Designing a Minibinder Against a Fatty Acid-Binding Protein-Like Target

The target is a fatty acid-binding protein-like protein from Galleriinae.

Target sequence: MDQYLGKKYKLKCSENLDEFLKSLGIGFLSRKAAAAVSPVCELTRDEDGTYTYIFSTPIRTLKYVFKLGEEVILERADGAKMKSTFTIEGDDFVQIEVHENGKVSKHVRSFSEDKLVVVSTIEGWDGKAIRTYDRVY

Starting binder sequence: GEEELRRRIRDIKKEAKEILKILEYILEALEEEGKYKMYREVKETKERLKRLIKRMKTPEDIDEYAEIFEKLAKKLGQMFVYQ

Co-folded model of the target and the binder:
């Protein structure tokens, strides 16, 4: 994982994102807007072991700040609160989220030299969403 | 000053271009789904934004942009939820 810290990846395509967001109760307008953006993301770590996962678009930048294995309460961009635990397993950056309604979702972010692939699942939905980012050189 | 105002307007125009791309995509989806009331609302906002950034010169124009941006942010806030 350390070799990918500070590297930027830009979203190039998505599969089943609309169905995944619908399963979370995200409204039609927001789901279509989400499909229209190509954020740049980056994972960094400071000296004390605190990680920051950054999502950047021309109109908004979001940051999740956390330590591995420690549950953190994160605020979604829409104001909803989630309990998340982040772990790293090889080159996979894994997030487990517990939503306000008690459902659990999982995001597995697999880093490589040229790509970042994010696979998202949630309880009660039998599919998976796949987002593929290309490295920004 | 005058230099600061020009810089702010340039930044707004960059931001607005990305917003307009998002609105174009949304309008296509709304039309496909037959959501005509929302289509008209979004189309009017897009056209208002296009006219505004083309003619933007004054602090009052920047205030109008901020109003449009706030309305859009409220409607689209969930779009950044799972990036």
């Amino acid at each position: 994982m350390d070799q990918y810290l500070g590297k930027k990846y830009k979203l190039k395509c998505s599969e089943n994102l609309d169905e995944f967001l619908k399963s979370l109760g995200i409204g039609f307008l927001s789901r279509k807007a989400a499909a229209a953006v190509s954020p740049v993301c980056e994972l960094t770590r400071d000296e004390d072991g605190t990680y920051t996962y950054i999502f950047s678009t021309p109109i908004r930048t979001l940051k999740y700040v956390f330590k591995l294995g420690e549950e953190v309460i994160l605020e979604r961009a829409d104001g909803a609160k989630m309990k998340s635990t982040f772990t790293i397993e090889g080159d996979d950056f894994v997030q487990i989220e517990v939503h306000e309604n008690g459902k659990v979702s999982k995001h597995v972010r697999s880093f490589s030299e040229d790509k970042l692939v994010v696979v998202s699942t949630i309880e009660g939905w039998d599919g998976k969403a796949i987002r593929t980012y290309d490295r920004v050189y | 000053g005058e230099e600061e105002l020009r810089r702010r307007i340039r930044d707004i125009k960059k931001e607005a271009k990305e917003i307009l791309k998002i609105l174009e995509y949304i309008l296509e989806a709304l039309e496909e789904e037959g959501k005509y009331k929302m289509y008209r609302e979004v189309k009017e906002t897009k056209e208002r934004l296009k006219r505004l950034i083309k003619r933007m010169k004054t602090p009052e124009d920047i205030d109008e942009y901020a109003e449009i941006f706030e309305k859009l942010a409220k409607k689209l806030g969930q779009m950044f939820v799972y990036q």

All structures and binding outcomes here are computer predictions, not measurements.

Problem. What happens with leucine in place of Phe69 and aspartate in place of Gly77, both in the binder's third helix?

Solution. The pair is favored by the calculation and becomes the baseline. The starting design has no reliable docking position, whereas this one settles onto the target. Asp77 forms a salt bridge and a backbone hydrogen bond with target Arg60, and Leu69 grazes target Pro58. The charge pair is a plausible anchor, though the two mutations share the credit.

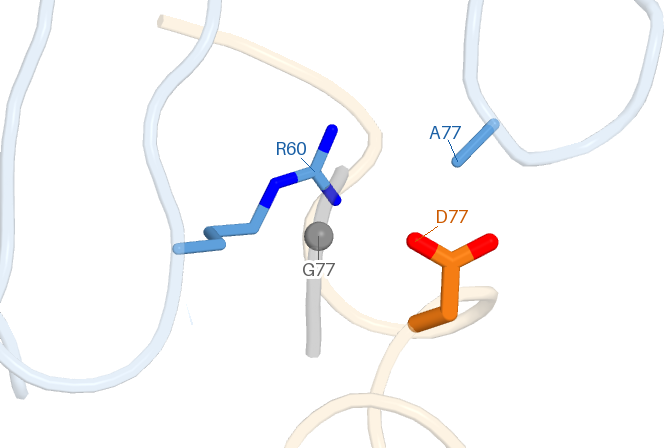
Aspartate in place of Gly77 near target Arg60 and Ala77, with the old binder overlaid on the new pose, the old side chain gray, the new one orange and target residues blue. Throughout, dashed lines are the polar contacts of just the one model drawn; the description keeps to bonds found in a majority of the models.

Problem. How does the first helix respond to aspartate in place of Tyr25 and alanine in place of Glu33?

Solution. The result is a large predicted loss. In the baseline, Tyr25 rests on target Ala36 and Glu33 lies against target Phe28 and Leu29, all in a helical stretch. With both side chains shortened, the binder cannot be placed reliably. Lost packing may be responsible, but this round cannot say at which position.

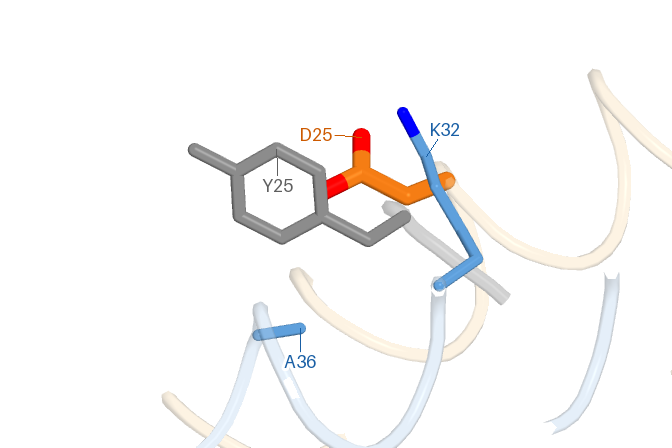
Aspartate in place of Tyr25, with target Lys32 and Ala36.

Problem. What about valine in place of Leu72 and leucine in place of Gln78, in the third helix?

Solution. This variant is predicted to bind more weakly. Both old residues make only glancing contacts, while Val72 packs against target Ile59 and Leu78 against target Ala33 and Ile59. However, the binder shifts, and its Glu32, Glu33 and Lys35 lose their packing on target Phe28 and Leu29. New hydrophobic contacts in one place appear to be paid for in another.

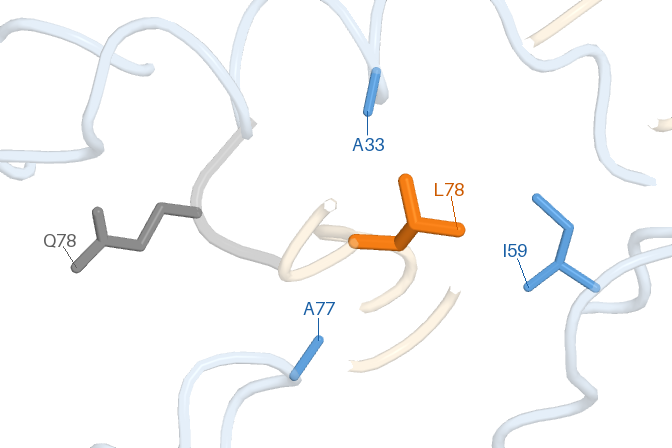
Leucine in place of Gln78 near target Ala33, Ile59 and Ala77, with the old binder overlaid on the new pose.

Problem. Suppose the same helix takes phenylalanine in place of Gln78 and isoleucine in place of Met79. What follows?

Solution. The calculation disfavors the pair, and no dependable pose emerges. Gln78 only skims target Ser30 and Ala77, but Met79 packs against target Leu29 and makes a backbone hydrogen bond with Ser30. Branched isoleucine may fit less easily than flexible methionine, or a hydrophobic residue at 78 may again disturb the docking.

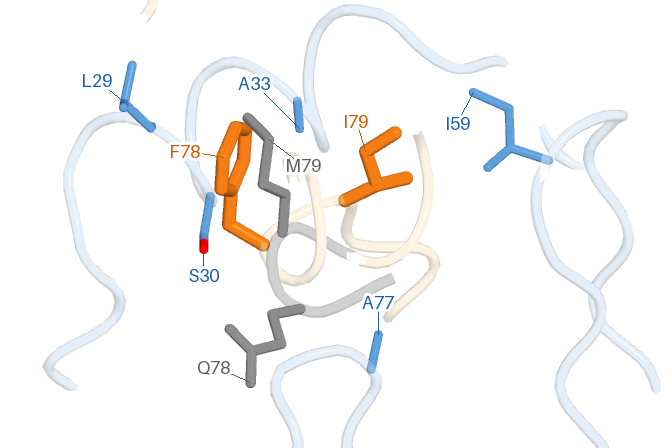
Phenylalanine in place of Gln78 and isoleucine in place of Met79, with target Leu29, Ser30, Ala33, Ile59 and Ala77.

Problem. What comes of glutamate in place of Lys14, aspartate in place of Tyr25 and lysine in place of Glu47, across the first two helices?

Solution. The trio is predicted to bind more tightly and becomes the baseline. Asp25 rests on target Ala36 as tyrosine does, so this contact needs no ring. Positions 14 and 47 make no lasting target contact before or after, and the binder's tail, Phe80 to Tyr82, loses packing on target Arg60, Asp78 and Leu24. The contacts do not explain the gain.

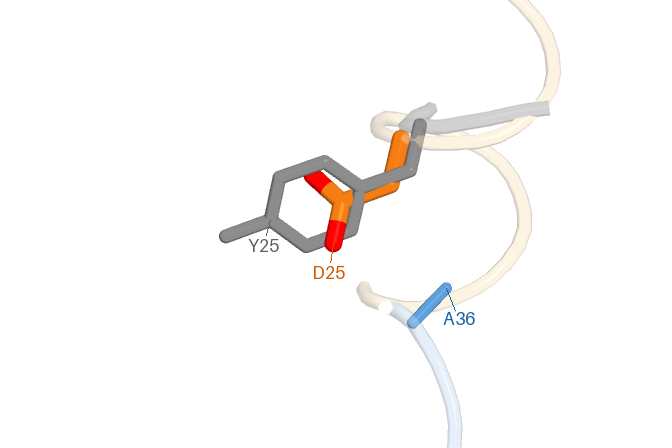
Aspartate in place of Tyr25, beside target Ala36.

Problem. How does the design fare with alanine in place of Glu33 and, in a loop, arginine in place of Lys57?

Solution. It is strongly disfavored by the calculation, with no trustworthy pose. Lys57 has no persistent target contact, and arginine keeps its charge. Suspicion therefore falls on Glu33, whose carbon stem can cover target Phe28 and Leu29, but that mutation is not isolated here.

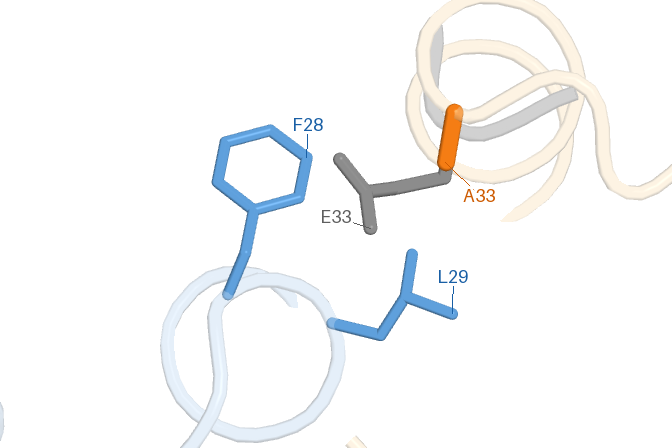
Alanine in place of Glu33, with target Phe28 and Leu29.

Problem. What do methionine in place of Glu15, in the first helix, and asparagine in place of the terminal Gln83 do?

Solution. They are predicted to destabilize the complex greatly. Glu15 packs against target Pro58, which methionine only brushes. Asn83 replaces several faint contacts with packing on target Phe55 and Tyr64 and a hydrogen bond to Tyr64, while binder Gln78 gains a backbone hydrogen bond to target Ser30. Added contacts evidently guarantee nothing, and the looser fit at Pro58 is one possible cost.

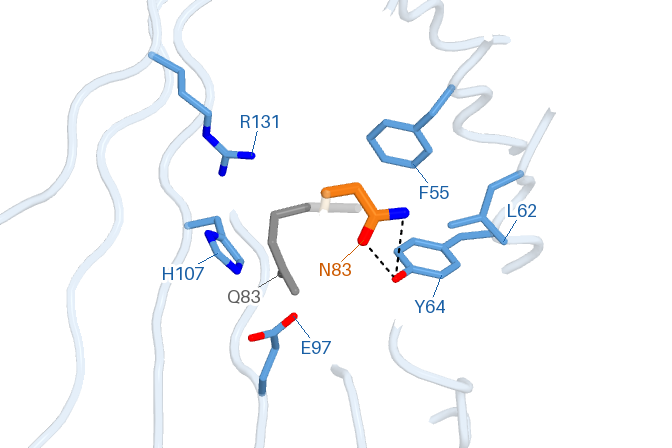
Asparagine in place of Gln83, with target Phe55, Leu62, Tyr64, Glu97, His107 and Arg131.

Problem. What if glutamine goes in place of Ala29, in the first helix, and aspartate in place of Gln83?

Solution. Predicted binding is far weaker, and the docking becomes uncertain. Binder Ala29 sits against target Lys32, where a longer side chain may not fit. Aspartate also adds charge to a tail that lightly touches target Phe55, Arg109, Arg131 and Tyr133, and the two effects cannot be separated.

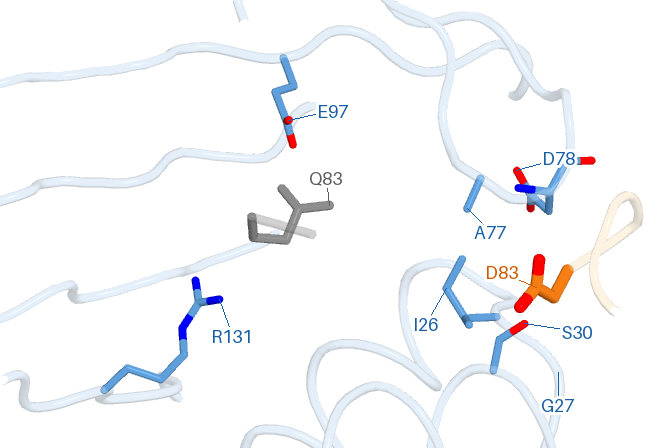
Aspartate in place of Gln83 near target Asp78, Glu97 and Arg131, with the variant overlaid on the earlier pose.

Problem. What results from alanine in place of Glu33 with leucine in place of Phe80, in the tail?

Solution. A large loss is predicted. Binder Ala33 still packs against target Phe28 and Leu29, so glutamate's length is not essential to that contact. Phe80 lies on target Ala33, whereas leucine moves to target Ile59 and Arg60, with a backbone hydrogen bond to the latter. The ring may fill its site better, although both mutations remain suspects.

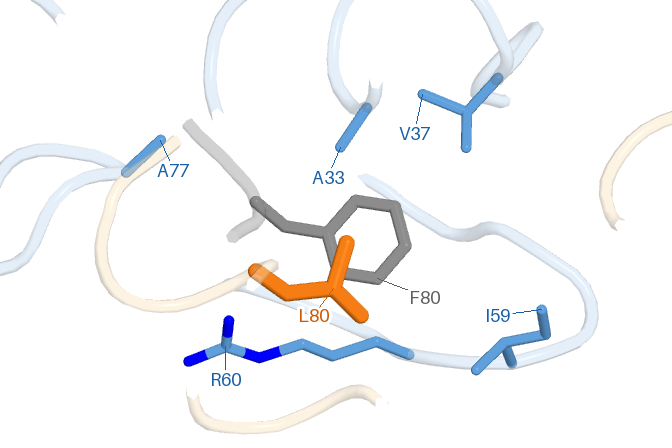
Leucine in place of Phe80, with target Ala33, Val37, Ile59, Arg60 and Ala77.

Problem. What is the effect of tyrosine in place of Asp25, leucine in place of Met79 and asparagine in place of Gln83?

Solution. Predicted binding is essentially unchanged, and the baseline stays. Tyr25 keeps the contact with target Ala36, while Leu79 holds target Leu29 but loses methionine's contact with target Ala33. Asn83 gains a backbone hydrogen bond to target Arg131, and binder Phe80 gains packing and a backbone hydrogen bond at target Arg60. Each mutation may be tolerated, or gains and losses may cancel.

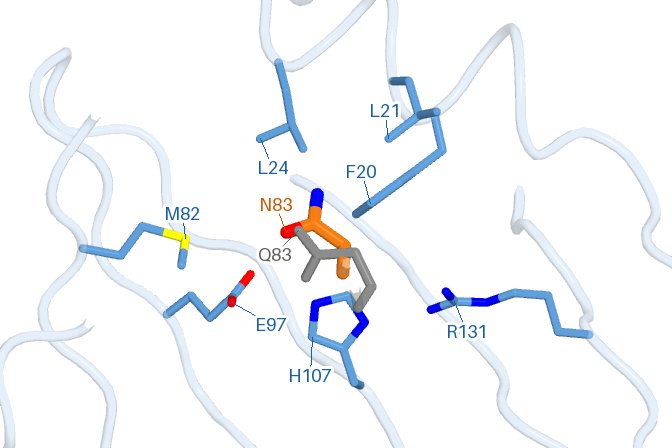
Asparagine in place of Gln83, with target Phe20, Leu21, Leu24, Met82, Glu97, His107 and Arg131.

Problem. How do glutamate in place of Asp77 and, in the tail, leucine in place of Tyr82 compare with the baseline?

Solution. The calculation strongly disfavors them and finds no convincing pose. Tyr82 only grazes target Phe55, whereas Asp77 makes the salt bridge and backbone hydrogen bond with target Arg60. Glutamate keeps the charge but is one carbon longer, so geometry may matter here, though the lost tyrosine could also contribute.

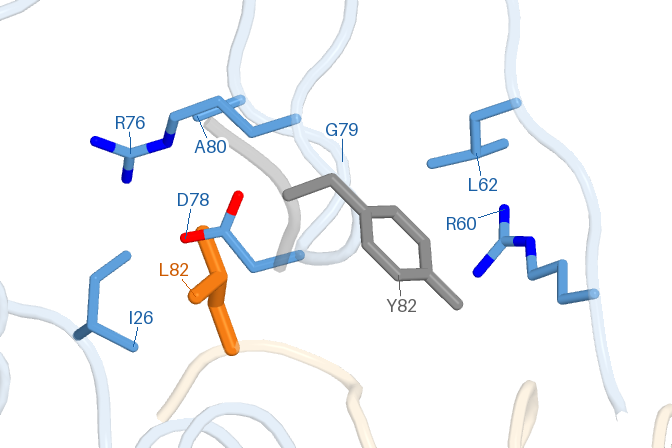
Leucine in place of Tyr82 near target Ile26, Arg60, Leu62 and Asp78, with the variant overlaid on the earlier pose.

Problem. What happens when alanine in place of Glu33 comes with isoleucine in place of Val81, in the tail?

Solution. The variant is predicted to bind much more weakly. Val81 merely skims target Ala77, while Ile81 packs against target Val37, and binder Ile19 gains target Ile59. Binder Ala33, though, loses target Phe28 and scarcely reaches Leu29. As in round three, loosening at this hydrophobic patch accompanies a predicted loss despite new packing elsewhere.

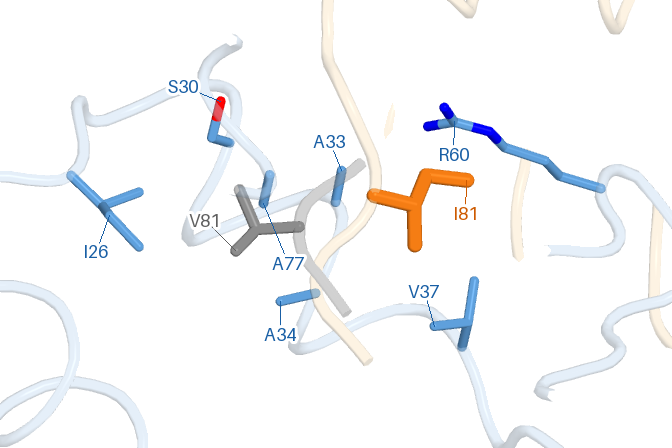
Isoleucine in place of Val81, with target Ile26, Ser30, Ala33, Ala34, Val37, Arg60 and Ala77.

Problem. What about methionine in place of Ile26, tyrosine in place of Leu30 and valine in place of Glu32, all in the first helix?

Solution. Together they bring a steep predicted loss, with no reliable docking. The original residues pack against target Ala33, Leu29 and Phe28, respectively. Reshaping three neighboring contacts probably spoils the fit between the helices, with bulky tyrosine one candidate for crowding.

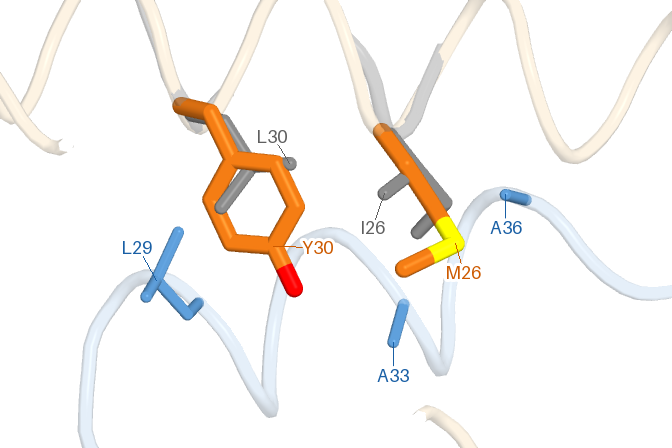
Methionine in place of Ile26 and tyrosine in place of Leu30 near target Leu29, Ala33 and Ala36, with the variant overlaid on the earlier pose.

Problem. What follows from glutamine in place of Glu32, methionine in place of Leu76 and proline in place of Val81?

Solution. They are predicted to destabilize the complex severely. Gln32 retains the packing on target Phe28, but the binder shifts. Leu76, in the third helix, only brushes target Ile59, and methionine adds equally faint contacts with target Ala33 and Arg60. Pro81 drifts from target Ala77 toward Asp78 and Gly79. Proline's rigid backbone may redirect the tail, but the contacts identify no single cause.

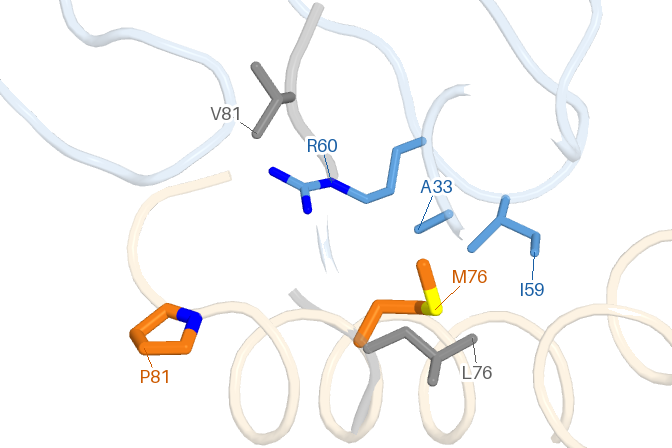
Methionine in place of Leu76 and proline in place of Val81 near target Ala33, Ile59 and Arg60, with the old binder overlaid on the new pose.

Problem. How does the binder take lysine in place of Ile19, valine in place of Glu33 and leucine in place of Phe80?

Solution. The set is heavily disfavored by the calculation, and the pose is unresolved. Ile19 packs against target Pro58, a nonpolar ring that offers lysine no charge partner. Valine is a poorer helix former than glutamate and alters the contact with target Phe28 and Leu29, while leucine removes the ring lying on target Ala33. Any of these could contribute.

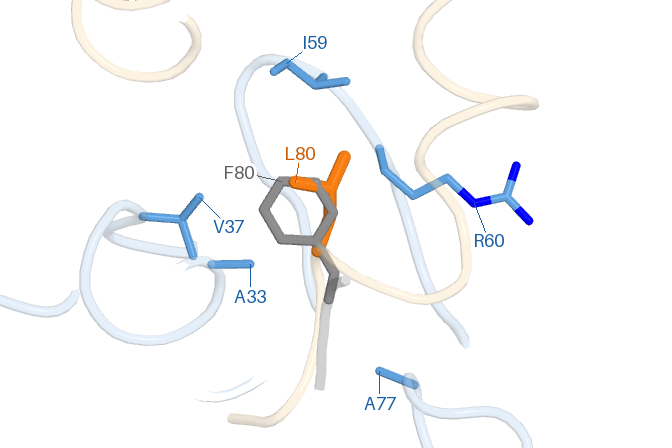
Leucine in place of Phe80, with target Ala33, Val37, Ile59, Arg60 and Ala77.

Problem. What do phenylalanine in place of Asp25 and glycine in place of Asp77 do?

Solution. Predicted binding falls sharply, and the binder has no dependable placement. Designs with an aromatic tyrosine at 25 can dock against target Ala36, so phenylalanine seems the lesser suspect. Glycine removes the salt bridge with target Arg60 and tends to loosen a helix. This supports a role for Asp77 without proving it.

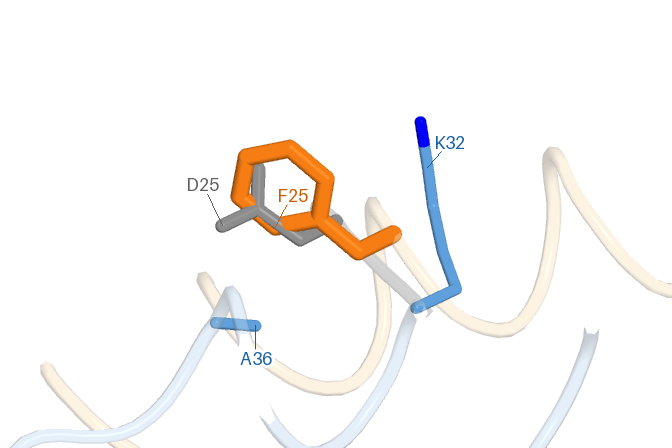
Phenylalanine in place of Asp25, with target Lys32 and Ala36.

Problem. What comes of alanine in place of Glu33 with glutamate in place of Lys35, in the adjoining loop?

Solution. The pair is predicted to stabilize the complex and becomes the baseline. Binder Ala33 keeps the packing on target Phe28 and Leu29, Glu35 touches Leu29 more lightly than lysine does, and binder Phe80 gains a backbone hydrogen bond to target Arg60. Alanine at 33 accompanies four large predicted losses, so its effect seems to depend on its partners. Glu35 may preserve negative charge near the target's lysine-bearing helix, but it is never tested alone.

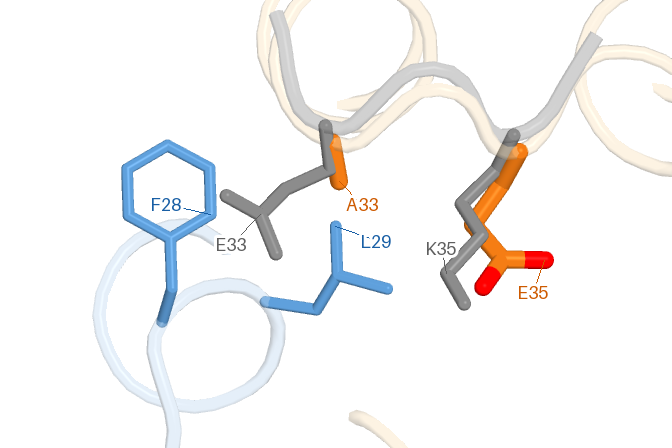
Alanine in place of Glu33 and glutamate in place of Lys35, with target Phe28 and Leu29.

This design is the best overall, with a confidently modelled interface and far tighter predicted binding than the start. It carries Glu14, Asp25, Ala33, Glu35, Lys47, Leu69 and Asp77.

Final binder sequence: GEEELRRRIRDIKEEAKEILKILEDILEALEEAGEYKMYREVKETKKRLKRLIKRMKTPEDIDEYAEILEKLAKKLDQMFVYQ

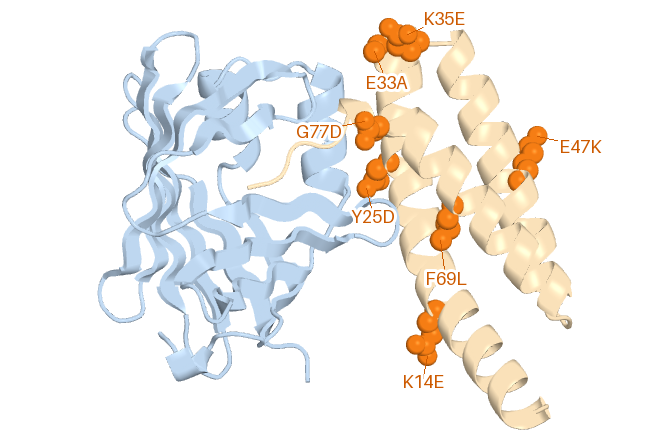
The whole final complex, with the target pale blue, the binder pale orange and side chains that differ from the start as orange spheres.

What does this target want from a binder? The predictions favor a first helix fitted closely to a largely nonpolar surface. Binder Glu15, Glu18 and Ile19 cover target Pro58, and Ile22 covers target Ala36, Val37 and Ile59. Hydrophobic Ile26 and Leu30 meet target Ala33 and Leu29, small Ala29 fits against target Lys32, and Glu32 and Ala33 lie on target Phe28. Position 25 accepts aspartate or tyrosine, and position 33 glutamate or, in the right setting, alanine.

They also favor two acidic anchors, binder Glu18 paired with target Lys10 and Asp77 with target Arg60. In the third helix and tail, hydrophobic Met79, aromatic Phe80 and Val81 complete the packing on target Leu29, Ala33, Val37 and Ile26.

The calculations disfavor variants that replace Asp77 or Phe80, put hydrophobic residues at 78, add bulk at 29 or 30, or put charge at 19, as well as those that gain packing elsewhere while releasing target Phe28 and Leu29. Because every round combines mutations, these preferences are inferences from combinations.